Side-chain swaps in a minibinder against ribonuclease VapC

The target was ribonuclease VapC from Betaproteobacteria.

Target sequence: MAARSFIDTNVLVYAQASDAPTKQRAALAVLKRLYEGAEGVLSTQVLQEYCNVALKKLRLPAQQVRVQLDLYEQFEVIQVTPAIIRVGLDLHQTRSVSFYEALILASAQTAGCGVLFSEDLNTGEVIGGVRIVNPFADL

Starting minibinder: MSEKEKEVIEAKKALIAAMIDYLIAIGNAMGGSDEAREELNIEFDIFLEKYDEYKRLLEELKQ

Computed backbone of the complex, before any changes:
């Protein structure tokens, strides 16, 4: 039985990084598997962060970003709530992670995900019942 | 499983394939070639067709 997996923003960004084809292939493989298994979870924070990167750094037209939102909203989308924010503060205080990294982890924990796909934390680490998998670690 | 439910499942599979192809095309088009930009337009249209078909079938199933 497959655990639900939380998707961090940089997985979405790398899925389109044709100048980094090895990371791109890894990100696309994660997304494809999570679509096929209906196991992917992300939050409104992830969607907000993606939109900012897509508009400002990738220079995508807003219409293409709207289509991408439709695509990513096929995953389970959770709201970042005040309760999640407080869990994030606790994780930030007790771990060496920035607040927004802590908030991603708090969202994954609160959603009950067994896995968080993220580049920004050490692969294999388990925090609050969430196993960190960096799909790019061995590339 | 009803025939309508089977149609929705197959439409979702087609949508997922189109989603992945569209993401690849977006990445390729950032390289700037005319061929890659034309392929992006093609994949965008395919994605929209599959998305609309999936939504239509899903709505029909709920009725």

Every structure and outcome here was computed, with predicted interfaces deciding each ranking and nothing measured in the laboratory.

Step 1. The binder took two swaps, I to L at position 20 and Y to K at position 54, and ranked lower. I20, in the first helix, had rested against the target's K32, while Y54, in the second, had grazed the target's Q74. The variant could not be placed reliably, so neither swap could be blamed individually.

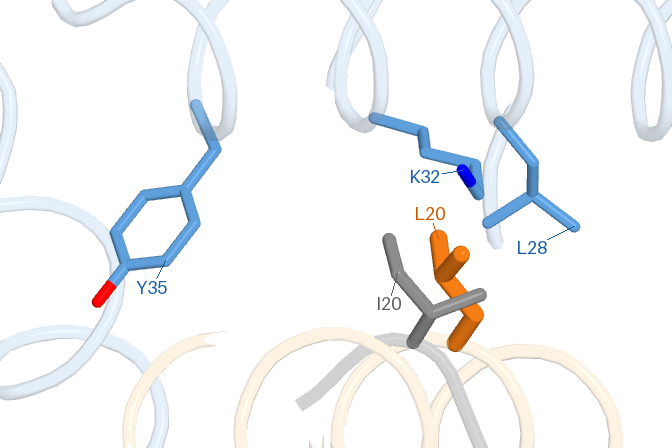
I to L at position 20 near the target's L28, K32 and Y35, with the old side chain gray, the new one orange and target residues blue. These views use one predicted model apiece and draw its polar contacts as dashes; the text goes by what most predictions agree on, which may be fewer bonds.

Step 2. Swapping G to N at position 27 and N to L at position 28 was computed to be unfavorable. The backbone of G27 had hydrogen-bonded to S18 in a target loop, which N28 only brushed. No dependable pose emerged. A side chain at 27 may have crowded that close approach, although the swaps were not separated.

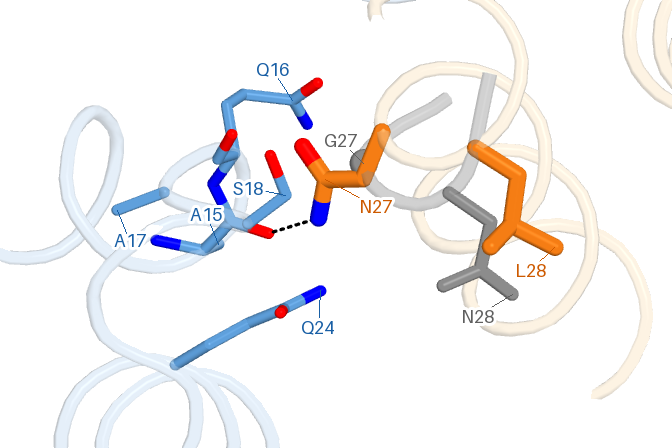
G to N at position 27 and N to L at position 28, near the target's Q16, A17 and S18.

Step 3. I to S at position 20, made alone, ranked lower than the parent sequence. The position of the binder became uncertain. Isoleucine had offered a nonpolar surface to the target's K32, and a polar hydroxyl was perhaps a poor partner for that lysine's hydrocarbon stem.

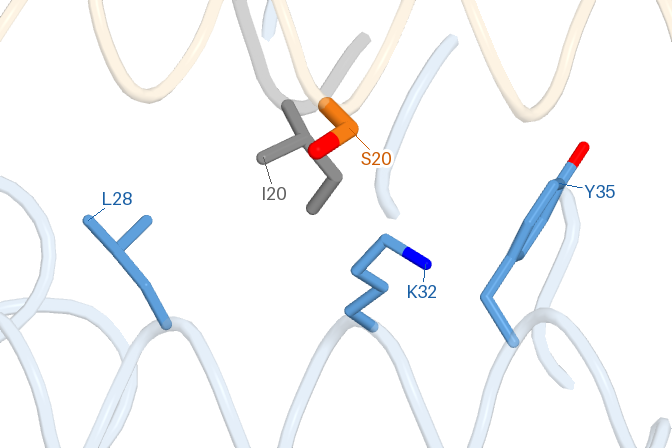
I to S at position 20, beside the target's L28, K32 and Y35.

Step 4. With I to Q at position 20 and G to H at position 27, the design ranked lower. Both the packing on the target's K32 and the backbone bond to its S18 were at stake, and no convincing complex was predicted. Polarity at 20 or bulk at 27 could have been responsible.

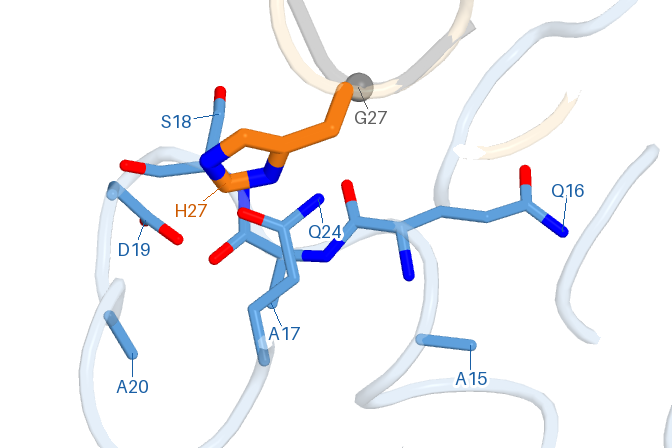
G to H at position 27, laid onto the earlier design's pose near the target's Q16, A17 and S18.

Step 5. Y to N at position 22 left the ranking about level, and the parent sequence stayed. The tyrosine had lain against the target's V67, whereas the shorter asparagine only skimmed its Q68 and L71. The binder's F47 picked up a contact with the target's D70, which may have offset the loss.

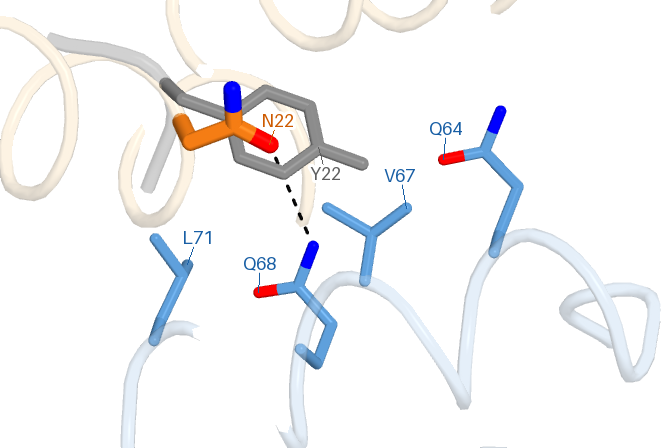
Y to N at position 22, near the target's V67, Q68 and L71.

Step 6. I to L at position 16 was computed to be unfavorable. I16 had sat against the target's Y35 and E36, and with leucine there was no trustworthy pose. Since the two residues share size and nonpolar character, the place where the side chain branches probably mattered.

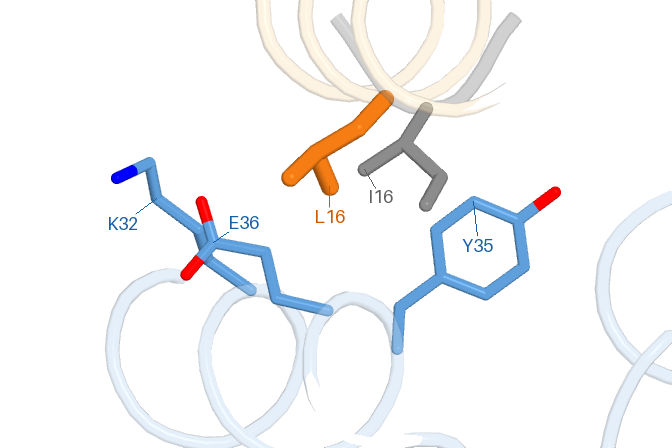
I to L at position 16, beside the target's K32, Y35 and E36.

Step 7. The design ranked lower with L to S at position 40, in the second helix. Leucine had made only glancing contact with the target's Q64, yet the serine variant had no well-defined placement. So faint a contact did not explain the result.

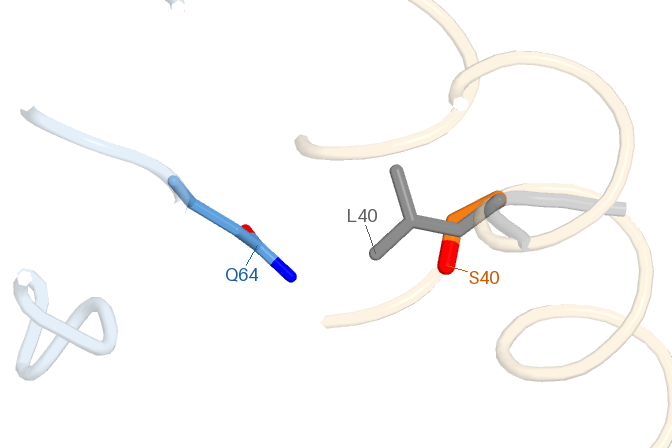
L to S at position 40, near the target's Q64.

Step 8. A to D at position 17, together with Y to F at position 51, ranked far higher and gave the new parent sequence. Y51 had leaned on the target's D70, and F51 reached its L71 and Q74 as well. Removing the hydroxyl plausibly let the ring settle against a partly nonpolar surface. A17 had made no lasting contact, while D17 lightly touched the target's oppositely charged K32.

Elsewhere, the binder's K12 gained a hydrogen bond to the backbone of the target's Y35, and binder residues I16 and Y22 gained packing on K32 and Q68, respectively. The binder's M19 lost the target's Q74, and I26 lost Q68. Neither swap was tried alone, so the credit belonged to the pair.

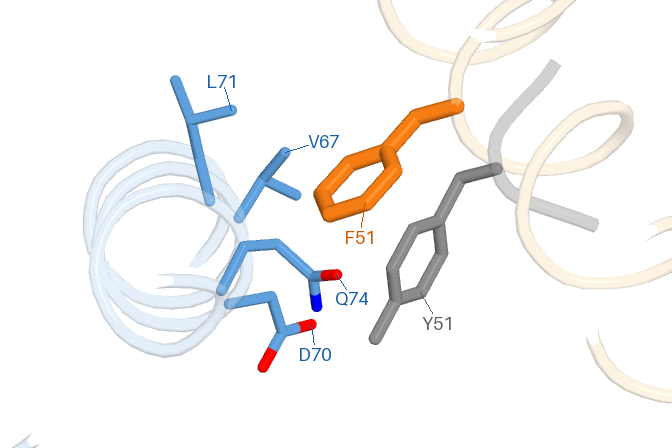
Y to F at position 51, beside the target's V67, D70, L71 and Q74.

Step 9. L to S at position 23 and I to Y at position 26 ranked far lower. L23 had nestled against the target's Q16 and L28, and I26 against its Q16 and L60. The prediction no longer settled on a pose. One swap removed nonpolar surface and the other added a bulky ring, and this step could not distinguish their effects.

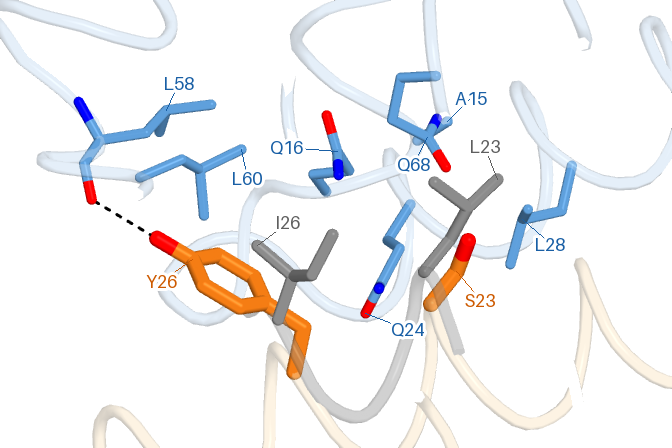
L to S at position 23 and I to Y at position 26, near the target's Q16, L28 and L60.

Step 10. L to R at position 40 was computed to be strongly favorable and was carried forward. In the parent sequence, leucine had no consistent contact, but arginine packed against P61 in a target loop. The binder's Y22 also gained packing and a hydrogen bond with the target's Q64, and I26 reached the target's L58. Given that serine had done poorly here, reach seemed more useful than polarity alone.

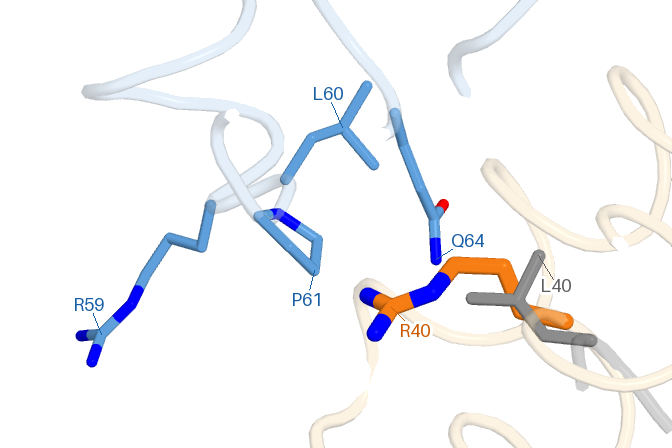
L to R at position 40, near the target's R59, L60, P61 and Q64.

Step 11. L to S at position 23, now alone, made little difference to the ranking and was not kept. Leucine had packed on the target's A15, Q16 and L28. Serine merely brushed those and Q24, and the binder's I24 lost its hold on the target's L28. This cast suspicion on the tyrosine in step 9, although the parent sequence had since gained R40, which might have cushioned the loss.

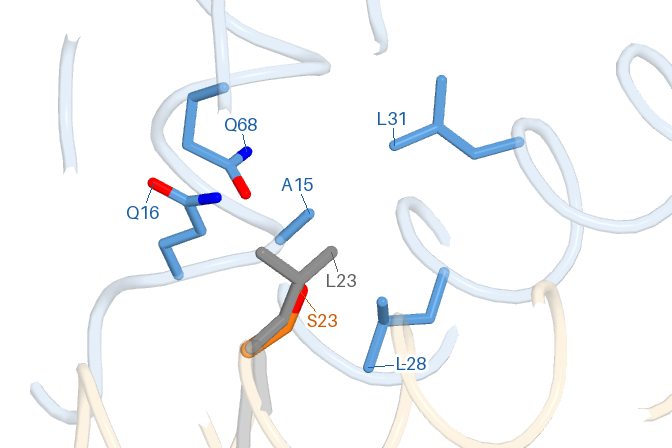
L to S at position 23, near the target's A15, Q16 and L28.

Step 12. M to F at position 19 ranked about the same, leaving the parent sequence in place. The ring kept methionine's contact with the target's L71 but traded Y35 for Y72. The binder's K12 and L15 gained packing on the target's Y35 and L71, respectively, and D17 formed a salt bridge with its K32, while the binder's F44 lost Q63. The added contacts brought no clear advantage.

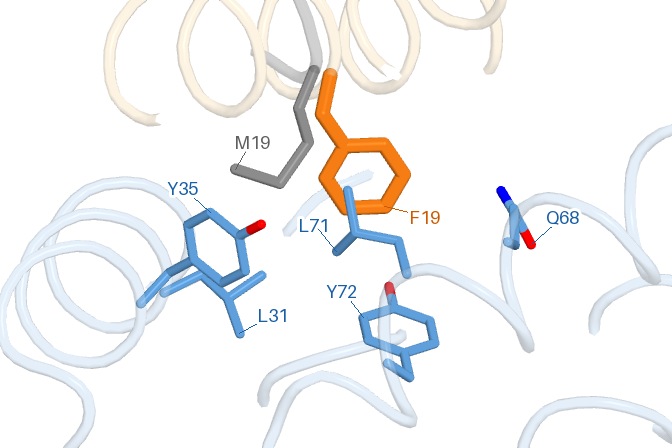
M to F at position 19, among the target's Y35, L71 and Y72.

Step 13. The ranking held steady with I to V at position 26, and the swap was dropped. Valine, one carbon smaller and similarly branched, retained the packing on the target's Q16, L58 and L60. The binder's Y22 added a hydrogen bond to the target's Q68. A compact nonpolar side chain apparently sufficed here.

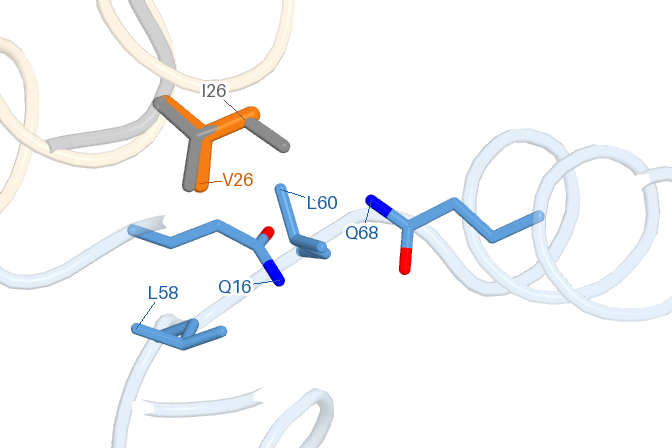
I to V at position 26, beside the target's Q16, L58 and L60.

Step 14. L to V at position 15, with N to E at position 41, was computed to be unfavorable. Valine gave up leucine's slight touch on the target's L71, while glutamate preserved asparagine's hydrogen bond to its Q64. The binder's K12 gained packing on the target's Y35, but M19 lost that residue and F51 lost the target's V67. Loosened packing may have been the cost, though it could not be traced to either swap.

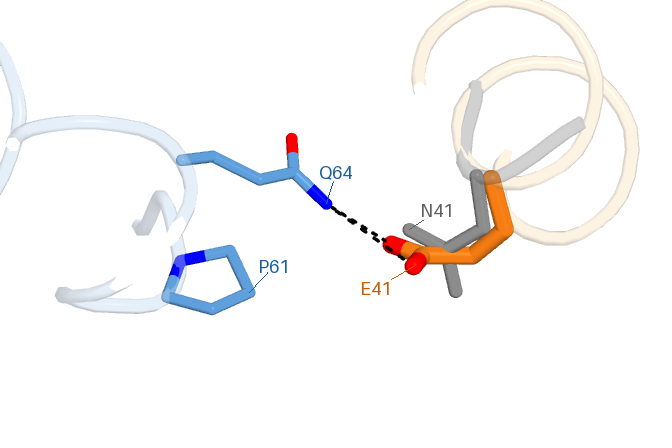
N to E at position 41, near the target's P61 and Q64.

Step 15. I to A at position 20 ranked level with the parent sequence and was not adopted. Isoleucine's packing on the target's L28 and K32 shrank to a light touch, so bulk seemed dispensable here. Serine had ranked lower in step 3, perhaps because it was polar, or because that earlier parent sequence was less forgiving.

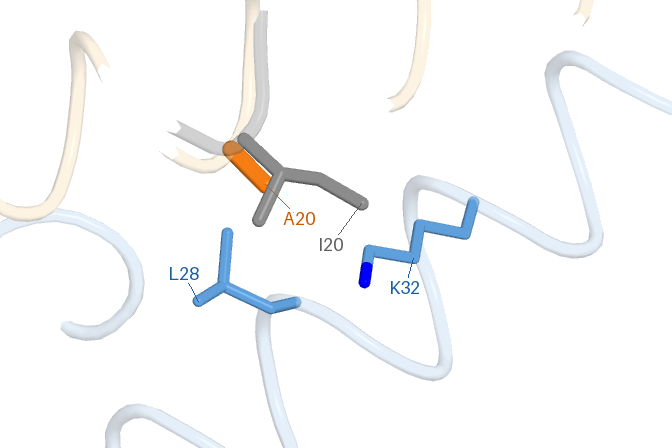
I to A at position 20, beside the target's L28 and K32.

Step 16. F to G at position 51 and Y to F at position 54 ranked lower. Glycine surrendered the ring's contacts with the target's V67, D70, L71 and Q74, and F54 lost tyrosine's faint contact with Q74. In the first helix, I16 and I20 lost the target's K32, and Y22 lost its Q68. The missing ring, along with glycine's tendency to destabilize helices, was the likelier cause, but it was not isolated.

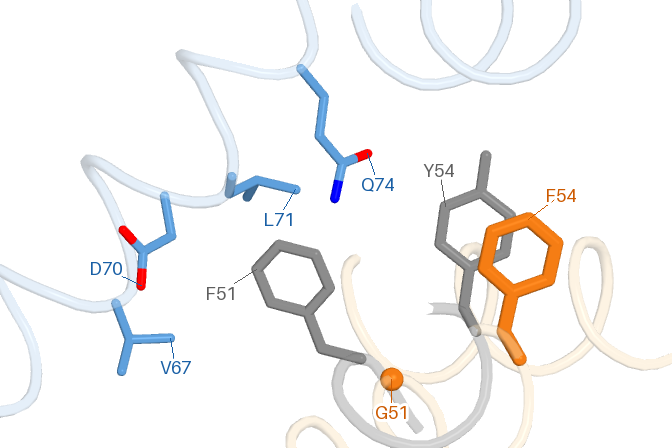
F to G at position 51 and Y to F at position 54, near the target's V67, D70, L71 and Q74.

Step 17. Combining M to F at position 19 with I to A at position 20 left the ranking essentially unchanged, and the parent sequence remained. F19 again exchanged the target's Y35 for Y72 while keeping L71, and A20 only grazed its L28 and K32. The binder's K12 and L15 gained packing on Y35, with L15 also meeting L71. Two individually neutral swaps stayed neutral together.

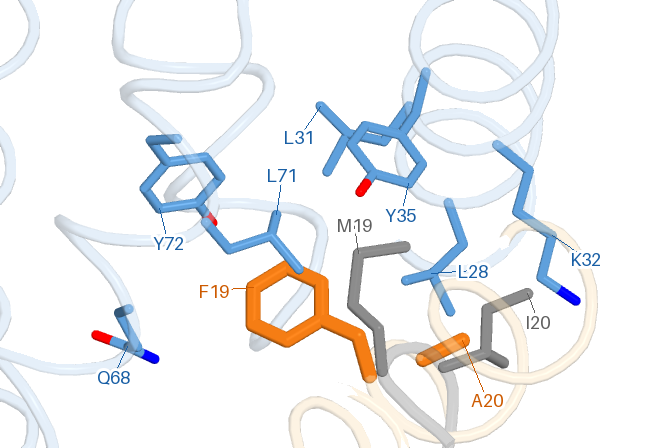
M to F at position 19 and I to A at position 20, near the target's L28, K32, Y35, L71 and Y72.

The best design overall came from step 10 and carried A to D at position 17, L to R at position 40 and Y to F at position 51. It ranked far higher than the start, with a confidently predicted interface.

Final minibinder: MSEKEKEVIEAKKALIDAMIDYLIAIGNAMGGSDEAREERNIEFDIFLEKFDEYKRLLEELKQ

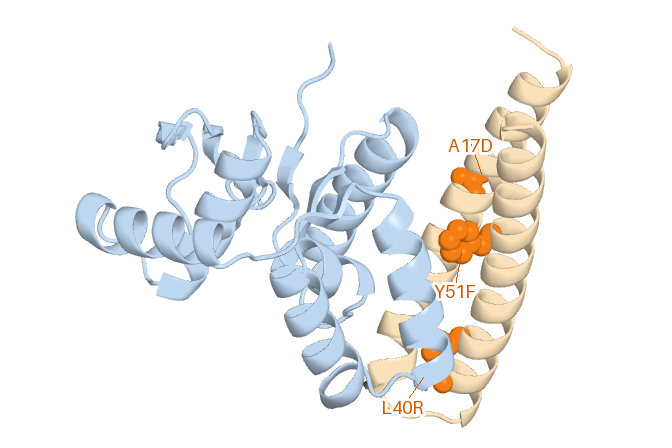
The whole final complex, with the target pale blue, the binder pale orange and the side chains that differ from the start as orange spheres.

The predictions favored a largely nonpolar face spread over two binder helices. On the first, they preferred isoleucine to leucine at 16, against the target's K32, Y35 and E36. They accepted methionine or phenylalanine at 19, against L71, and isoleucine or valine at 26, against Q16, L58 and L60. G27 made backbone hydrogen bonds to the target's Q16 and S18, with M30 packing nearby. Positions 20 and 23 tolerated alanine and serine, respectively, in the final background.

On the second helix, F44, F47, L48 and F51 gathered around the target's V67. The largest predicted gains came from a long arginine at 40, reaching the target's P61, and from phenylalanine at 51 paired with aspartate at 17. The binder's K12 supplied a hydrogen bond to the target's Y35 backbone, and Y22 and N41 bonded to its Q64.

The predictions argued against leucine at 16 and serine at 20 or 40, each tested on the starting design. Less certainly, because other swaps came with them, they disfavored tyrosine at 26, larger residues at 27 and glycine at 51.